The target, a glycine cleavage system transcriptional repressor from Marinobacterium (or one domain of it): MNTTWLITLAGPDCPDLLQQFSETIALSEGLLLDRQLAVMDGRISGLMKMQLPDTHADWAWKRLESFSAQGLHIVTRQTLETLSPGGQQLSLAVRGNFRLGLDHEIRQILESHGARIEQYNQHFVAAPLLGEQGFHARIHARLTRKLSPLRLTSALHRLARGLELDLNTEDLQQA

The starting design, a minibinder of 79 residues: DRVLFSFPQLLDPAEEVLREARAALAGQGGRARLRMNRYIRKLVRAARRIARRQERFGGAAAMLSREEVLDRFREAIRQ

Structure prediction before any mutation:
């Protein structure tokens, strides 16, 4: 029987420390199912999803928590029920001019079309005109129902003039 | 001093040997990471073997001291 954890992790951007954290998971016969970590200004933070034998969970947890002495903290832990892998995946790249609230509106449109967002990353870029702020966003989602790419892109284009969209529906191999 | 180890109890000495190996590989960069991954697999395999044998043959002849367990783990990563 297996335990599945989703944890929030925060600490210094120290590759050796993160590697030792991962080695502890592996020693407990754990599998790292997904990792969504951001590095910003010398810090690393994000989510890890792992699955490990129930018999090893208490040992693993005690050892993983001990990394707090070195600054790597587990902020939250959620025990997940049995995973239901499935459905097609969607990758969407969005480029255009940023405005406040645009990310919220993109999320709402995707969710209304049956996409459960699994990753949303954006960064700001130089715009052609002074005073404008360009952005790139990359979104990965899992489809909970059949999706019409044409309806989706039409809805997204209504949010702002000149949005460039690159939509791909394909299965991504997960580790 | 000599006991029957449950599988979780074997993870402490396994982690100790892994720490020894990490210290011995300090400064080797990416090669150290590949070796550590291999050592982890060997340690887990060795721990499972010990646990299965002790579970099957739970008498005094199957008992081990902590030092005997450490030596088996050290040997396992030497190949």
């Amino acid at each position: 029987m297996n335990t599945t954890w989703l944890i929030t992790l925060a600490g210094p951007d120290c590759p050796d420390l993160l590697q030792q954290f991962s080695e502890t998971i592996a020693l407990s016969e754990g599998l790292l199912l997904d990792r969504q970590l951001a590095v910003m200004d010398g810090r690393i933070s994000g989510l890890m999803k792992m699955q490990l034998p129930d018999t090893h969970a208490d040992w693993a947890w005690k050892r993983l928590e001990s990394f707090s002495a070195q600054g790597l903290h587990i902020v939250t832990r959620q025990t997940l029920e049995t995973l239901s892998p499935g459905g097609q995946q969607l990758s969407l790249a969005v480029r255009g001019n940023f405005r406040l609230g645009l990310d919220h509106e993109i999320r709402q449109i995707l969710e209304s079309h049956g996409a459960r967002i699994e990753q949303y990353n954006q960064h700001f870029v130089a715009a052609p005109l002074l005073g404008e702020q360009g952005f790139h966003a990359r979104i990965h989602a899992r489809l909970t129902r059949k999706l019409s790419p044409l309806r989706l892109t039409s809805a997204l284009h209504r949010l702002a003039r000149g949005l460039e969209l690159d939509l791909n529906t394909e299965d991504l191999q997960q580790a | 001093d000599r006991v029957l180890f449950s599988f979780p109890q074997l993870l402490d000495p396994a982690e100790e040997v892994l720490r020894e190996a990490r210290a011995a590989l300090a400064g080797q960069g990416g090669r150290a990471r590949l070796r550590m991954n291999r050592y982890i697999r060997k340690l887990v395999r060795a721990a499972r073997r010990i646990a299965r044998r002790q579970e099957r043959f739970g008498g005094a002849a199957a008992m081990l001291s902590r030092e005997e367990v450490l030596d088996r783990f050290r040997e396992a990563i030497r190949q």

The site is a mostly helical surface of the target, where Ala26, Leu27, His56 and Trp59 offer places to pack among the charges of Asp16, Glu23, Glu29 and Arg63. The binder covers it with two helices. From helix 1, Phe7 and Leu11 meet the target's His56, while Leu11, Asp12 and Glu15 gather around its Trp59 and Arg22 reaches its Glu23. Helix 2 lays Met36, Ile40 and Val44 along the target's stretch from Glu23 to Glu29, with binder Arg33 and Arg48 forming salt bridges at either end.

Every structure and outcome here is computed, and none is measured. Each trial mutates the best design so far, called the incumbent, and is judged against it.

## Trial 1: D12E and I40E

Binder Asp12, in helix 1, hydrogen-bonds to target Trp59 and pairs with Arg63. Binder Ile40, in helix 2, rests on target Glu23, Ala26 and Leu27. Turning both into glutamate sharply lowers predicted affinity.

No reliable bound arrangement emerges, and the starting design stays. An acid at position 40 would face nonpolar side chains and another acid, a plausible cause, though the two mutations are not tested apart.

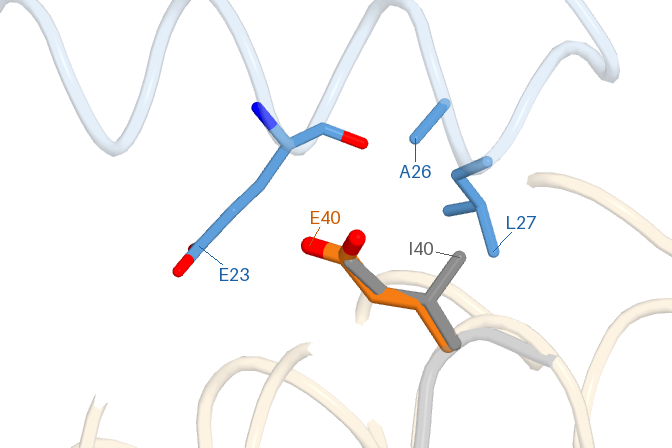
I40E laid onto the earlier pose near target Glu23, Ala26 and Leu27, with the old side chain gray, the new one orange and target residues blue. Throughout, dashed lines are the polar contacts of just the one model drawn; some don't hold up in repeat predictions, and the text doesn't count them.

## Trial 2: L11F

Leu11, in the binder's first helix, lies against the rings of target His56 and Trp59. Should it become phenylalanine, recognition of the target is expected to deteriorate.

Phe11 keeps both partners and adds target Leu27, so more contact need not mean a better fit. The rigid ring probably suits this space less well than leucine, which is retained.

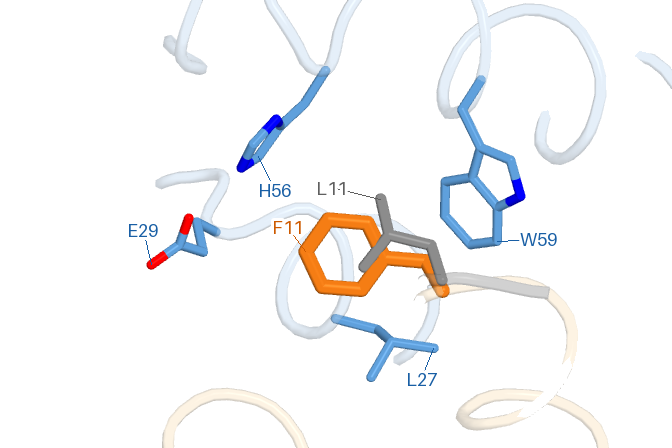
L11F among target Leu27, Glu29, His56 and Trp59.

## Trial 3: N37R

Binder Asn37, in helix 2, only grazes target Gln19. Predicted binding after its replacement by arginine: improved.

Arg37 finds no lasting partner, so direct contacts do not explain the gain. Extra positive charge may complement the acidic residues on this side of the site. N37R is carried forward in a new incumbent.

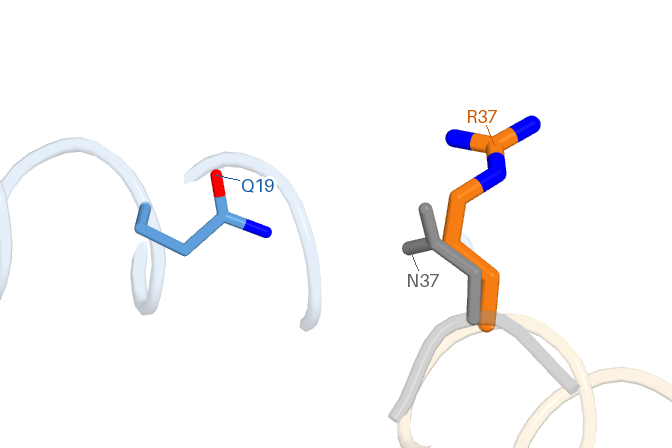
N37R beside target Gln19.

## Trial 4: F5M

Phe5 sits in a binder loop and has no persistent contact with the target. In the model, F5M renders the binder about as sticky as before.

Met5 is just as detached, which probably accounts for the indifference, although binder Leu11 loses its contact with target His56. The mutation is not adopted.

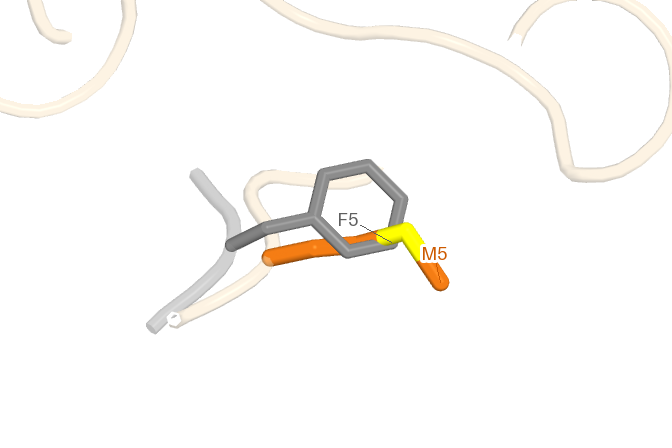
F5M, with no target residue near enough to draw.

## Trial 5: D12E and I40V

In the incumbent, Asp12 hydrogen-bonds to target Trp59, and Ile40 covers target Glu23, Ala26 and Leu27. In this binder, lengthening the first by a carbon and trimming one from the second reduces predicted binding.

Val40 keeps the same partners and binder Phe7 gains target Glu29, but Glu12 merely brushes Trp59. The lost hydrogen bond is a likely cost, and thinner packing by valine may add to it. Neither mutation is kept.

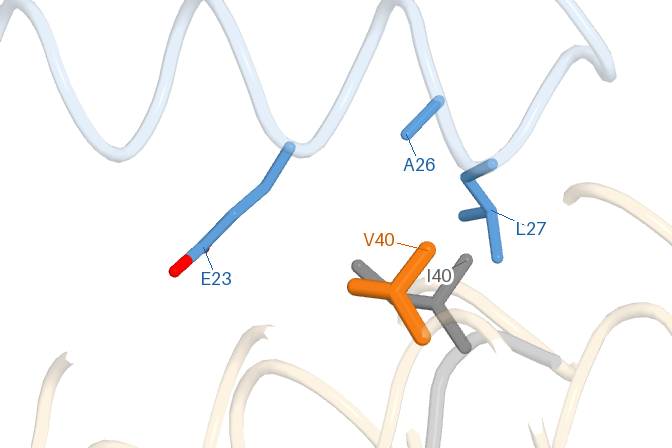
I40V against target Glu23, Ala26 and Leu27.

## Trial 6: L11D and A14Q

In binder helix 1, Leu11 leans on target His56 and Trp59, while Ala14 scarcely reaches target Leu27. Introduce L11D and A14Q, and the result is a steep decline in computed binding.

The variant cannot be placed with confidence and is dropped. Burying a carboxylate where leucine sat should be costly, though the bulkier Gln14 may contribute.

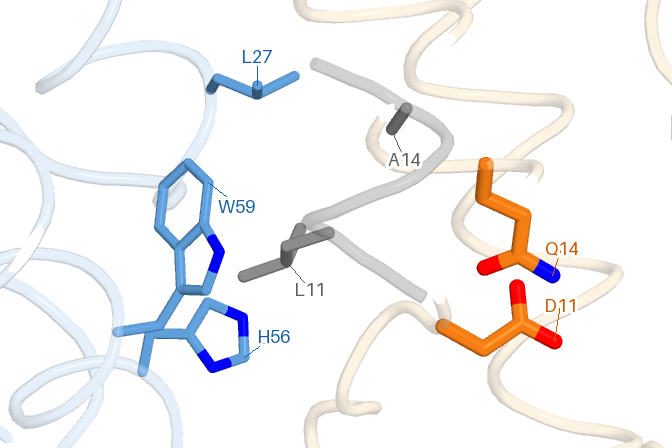
L11D and A14Q superposed on the earlier pose, with target Leu27, His56 and Trp59.

## Trial 7: L11F and M36R

Binder Leu11 touches target His56 and Trp59, and Met36, in binder helix 2, lies along target Glu23. What L11F and M36R do together is lower predicted affinity drastically.

No dependable pose remains, and the incumbent stands. L11F alone was milder in an earlier background, which suggests that M36R adds harm. A nearby glutamate does not guarantee that arginine can form a salt bridge.

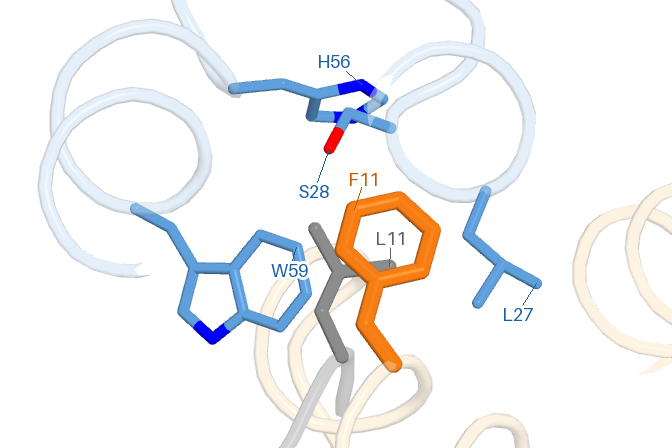
L11F with target Leu27, Ser28, His56 and Trp59.

## Trial 8: S6T and F7M

Binder Ser6 is a loop residue with no stable target contact, and Phe7, in helix 1, rests on target His56. Should they become threonine and methionine, recognition is predicted to improve.

Thr6 stays uninvolved, Met7 keeps the His56 contact, and binder Pro8 now settles against target Thr55. A flexible methionine may let this end of the helix seat better, but threonine could also shape the adjoining loop, so neither can claim the gain alone. Both join N37R in the incumbent.

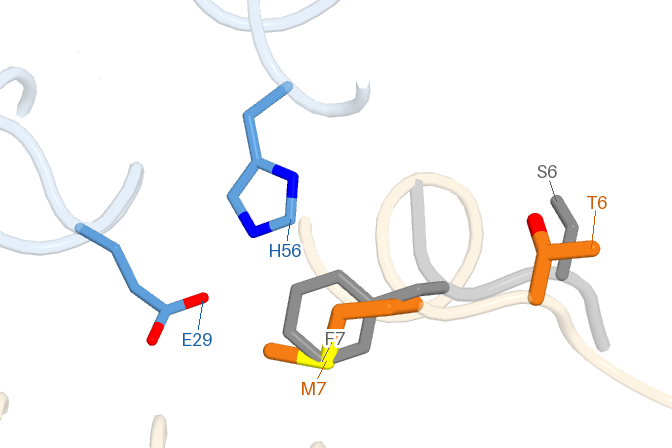
F7M and S6T near target Glu29 and His56.

## Trial 9: R22Y and R48K

Arg22, in binder helix 1, lies against target Gln20 and forms a salt bridge with Glu23. Arg48, in binder helix 2, forms another with target Glu29. Modelled binding after R22Y and R48K: greatly reduced.

The complex is no longer well defined, and the pair is discarded. Tyrosine removes a charge whereas lysine preserves one, making position 22 the likelier source of the loss.

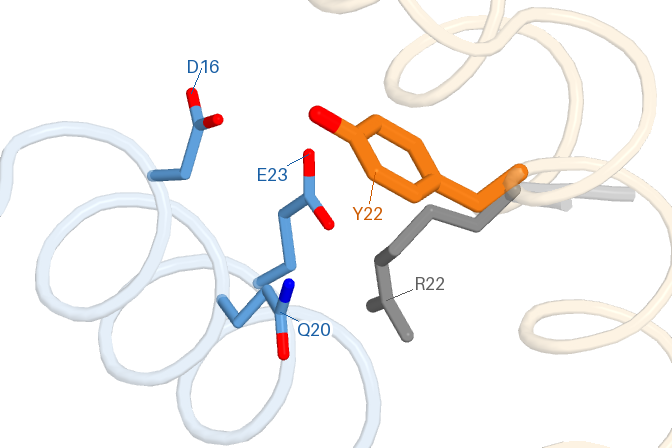
R22Y laid onto the earlier pose, with target Asp16, Gln20 and Glu23.

## Trial 10: L11Y and R48N

Binder Leu11 nestles against target His56 and Trp59, and binder Arg48 pairs with target Glu29. Tyrosine and asparagine in their places render the modelled binder far less sticky.

No convincing pose is found, and neither is kept. Tyrosine may crowd position 11, while the short, neutral asparagine cannot form a salt bridge. Their shares of the loss are unknown.

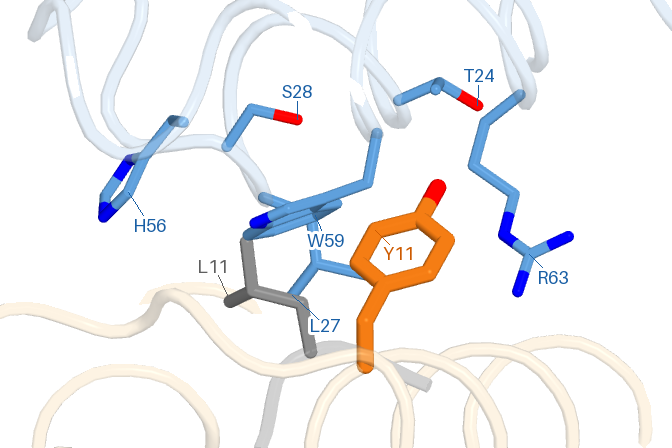
L11Y amid target Thr24, Leu27, Ser28, His56, Trp59 and Arg63.

## Trial 11: R33S and M36R

In the incumbent's second helix, Arg33 lies against target Gln19 and hydrogen-bonds to it, while Met36 contacts target Glu23. In this binder, R33S with M36R severely reduces predicted binding.

The variant has no trustworthy placement and is set aside. Serine is probably too short to reach Gln19, and arginine may spoil the packing that methionine supplied. Either could loosen helix 2.

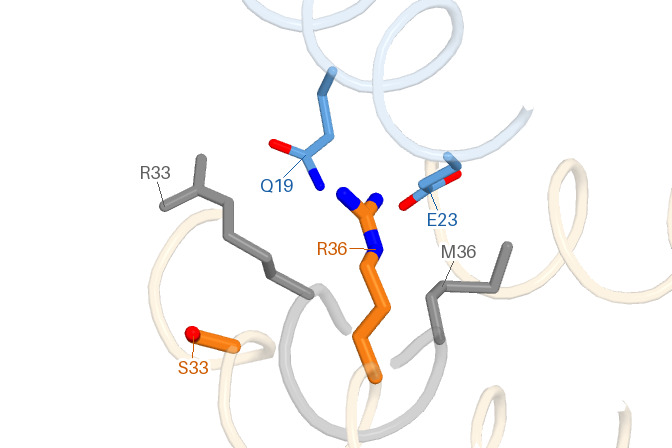
R33S and M36R superposed on the earlier pose, beside target Gln19 and Glu23.

## Trial 12: L11D

Binder Leu11, the neighbor of target His56 and Trp59, now changes alone. Introduce aspartate here, and what follows is a large drop in expected binding.

No clear binding mode survives, so L11D needs no help from A14Q to do damage. A short, charged side chain presumably gives up the nonpolar packing and also pays to shed its water. Leucine stays.

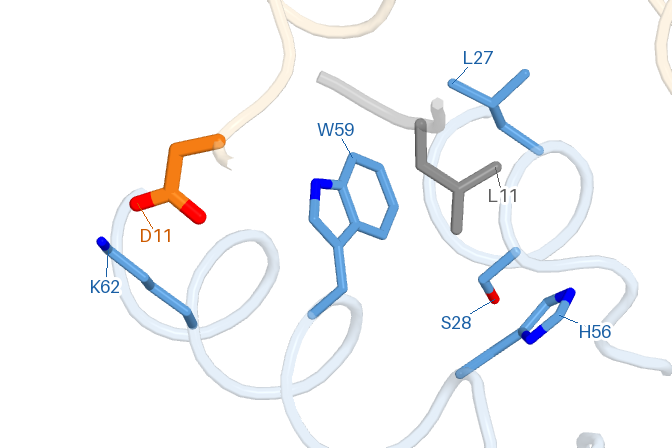
L11D laid onto the earlier pose, with target Leu27, Ser28, His56, Trp59 and Lys62.

## Trial 13: D12L

Binder Asp12 makes a hydrogen bond with target Trp59. What the similarly branched but nonpolar leucine does in its place is lower computed affinity greatly.

The bound arrangement becomes uncertain, and aspartate is retained. Tryptophan may look like an invitation to add a greasy neighbor, but its ring NH is also a hydrogen-bond donor. The target appears to need an acceptor here, which leucine's side chain lacks.

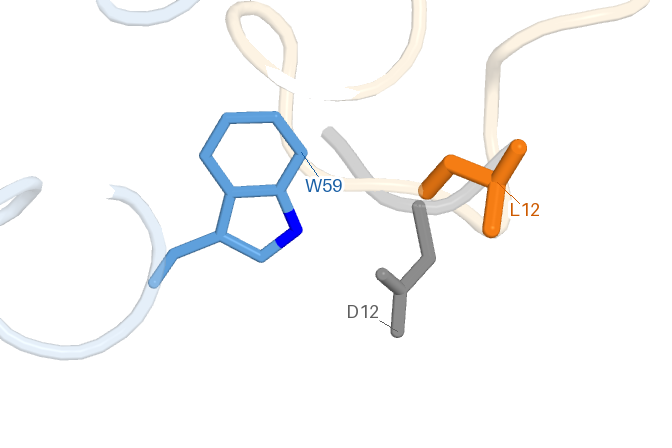
D12L superposed on the earlier pose, next to target Trp59.

## Trial 14: R48H

Binder Arg48 forms the salt bridge with Glu29, in a target loop. Should histidine replace it, recognition is predicted to continue essentially unaltered.

His48 hydrogen-bonds to Glu29 and rests against it, apparently making up for the lost ion pair. A suitable polar partner may therefore be enough here. With no clear gain, the incumbent keeps arginine.

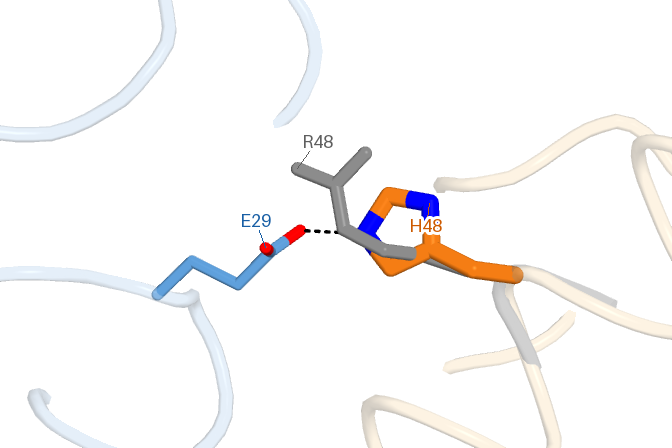
R48H beside target Glu29.

## Trial 15: L11I and D12Q

Binder Leu11 sits on target His56 and Trp59, and the adjacent Asp12 hydrogen-bonds to that tryptophan. Predicted binding after L11I and D12Q: much reduced.

Ile11 keeps Trp59 but trades His56 for target Leu27, and Gln12 gives up the hydrogen bond to lie against target Arg63. Binder Met7 leaves His56, and Pro8 moves from target Thr55 to Trp59. Binder Ala14 meets Leu27, while binder Glu15 loses Trp59 and hydrogen-bonds to target Thr24. Two modest mutations together seem to shift helix 1 into a poorer seat, and both are dropped.

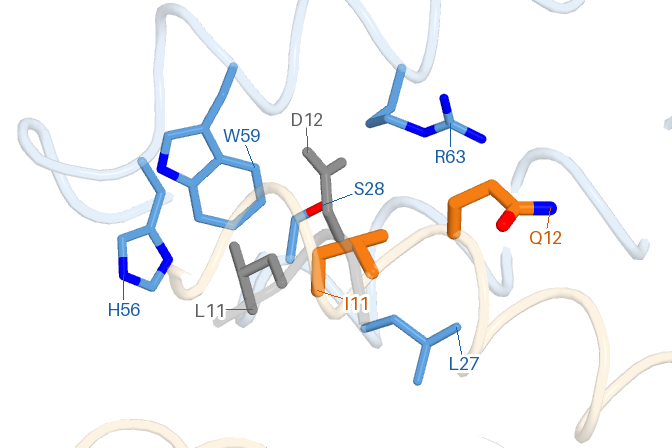
L11I and D12Q with target Leu27, Ser28, His56, Trp59 and Arg63.

## Trial 16: L11F

The incumbent now carries S6T, F7M and N37R, and its Leu11 still touches target His56 and Trp59. In this setting, L11F is predicted to render the binder less sticky.

Phe11 holds both contacts and spreads onto target Leu27 and Ser28. The agreement with trial 2 suggests that shape matters more than added surface at this position. The incumbent is unchanged.

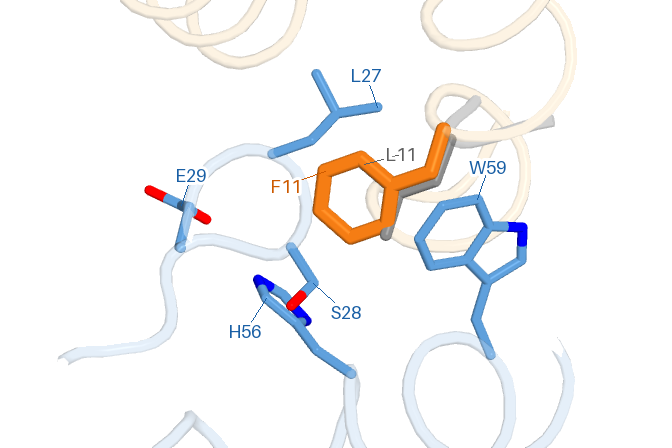
L11F near target Leu27, Ser28, Glu29, His56 and Trp59.

## Trial 17: R22T

Binder Arg22 runs alongside target Gln20 and pairs with Glu23. In this binder, a threonine there strongly reduces modelled binding.

No secure pose results, and arginine stays. Threonine has neither the reach nor the charge for these contacts. Since it is the only mutation, it supports the suspicion from trial 9 that Arg22 is an anchor.

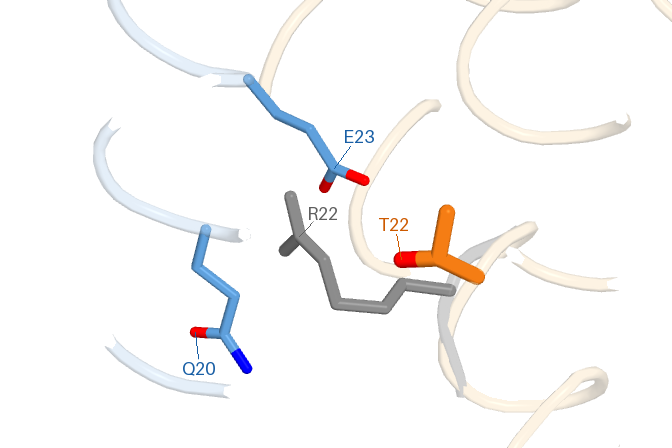
R22T laid onto the earlier pose, with target Gln20 and Glu23.

## Trial 18: P8Y and E15Q

In binder helix 1, Pro8 touches target Thr55, while Glu15 lies against target Leu27, Trp59 and Arg63 and forms a salt bridge with the last. Introduce P8Y and E15Q, and the prediction is a large decline in binding.

Tyr8 lies on Trp59 and Arg63. Gln15 keeps Leu27 and hydrogen-bonds to target Thr24 and Arg63, without the ion pair. Binder Met7 and Leu11 both leave target His56, the former gaining Trp59 and the latter Leu27 and Arg63, and binder Asp12 loses its bond to Trp59. Added bulk, lost charge or both may displace the helix. Neither mutation is kept.

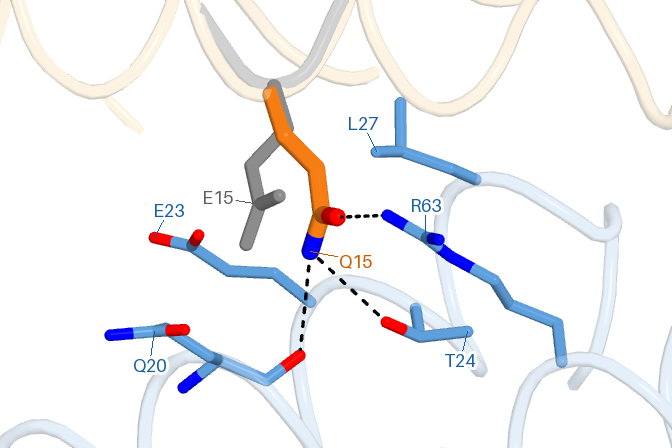
E15Q with the old binder laid onto the new pose, near target Gln20, Glu23, Thr24, Leu27 and Arg63.

## What the target asks of a binder

The best design is the incumbent from trial 8, carrying S6T, F7M and N37R. It is predicted to bind far better than the starting design, and its interface is modelled with confidence.

Its sequence: DRVLFTMPQLLDPAEEVLREARAALAGQGGRARLRMRRYIRKLVRAARRIARRQERFGGAAAMLSREEVLDRFREAIRQ

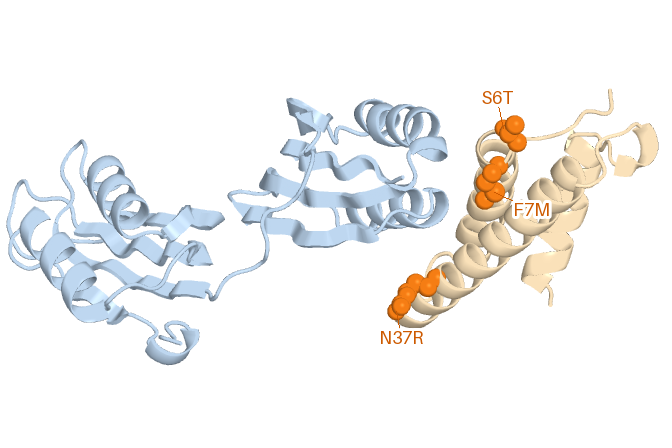
The whole final complex, with the target pale blue, the binder pale orange and side chains that differ from the start as orange spheres.

The predictions most clearly favor three residues in binder helix 1: leucine at 11 against target His56 and Trp59, a short hydrogen-bond acceptor at 12 for Trp59, and a long, positive side chain at 22 for target Gln20 and Glu23. Binder Glu15 pairs with target Arg63, and binder Met7 and Pro8 cover target His56 and Thr55, though their separate contributions are untested.

On helix 2, the favored design presents nonpolar Met36, Ile40 and Val44 to the surface around target Leu27. Polar residues flank them: binder Arg33 for target Gln19, and arginine or histidine at 48 for target Glu29. Arginine is preferred to asparagine at 37 even without a fixed partner.

The predictions argue against an aromatic ring or an acid at binder position 11, a nonpolar residue at 12, and loss of the arginine at 22. Charges at 36 and 40 also look unfavorable, on the weaker evidence of paired mutations. Extra contacts alone do not appear worth pursuing, least of all when helix 1 gives up its hold on target His56 and its hydrogen bond to Trp59.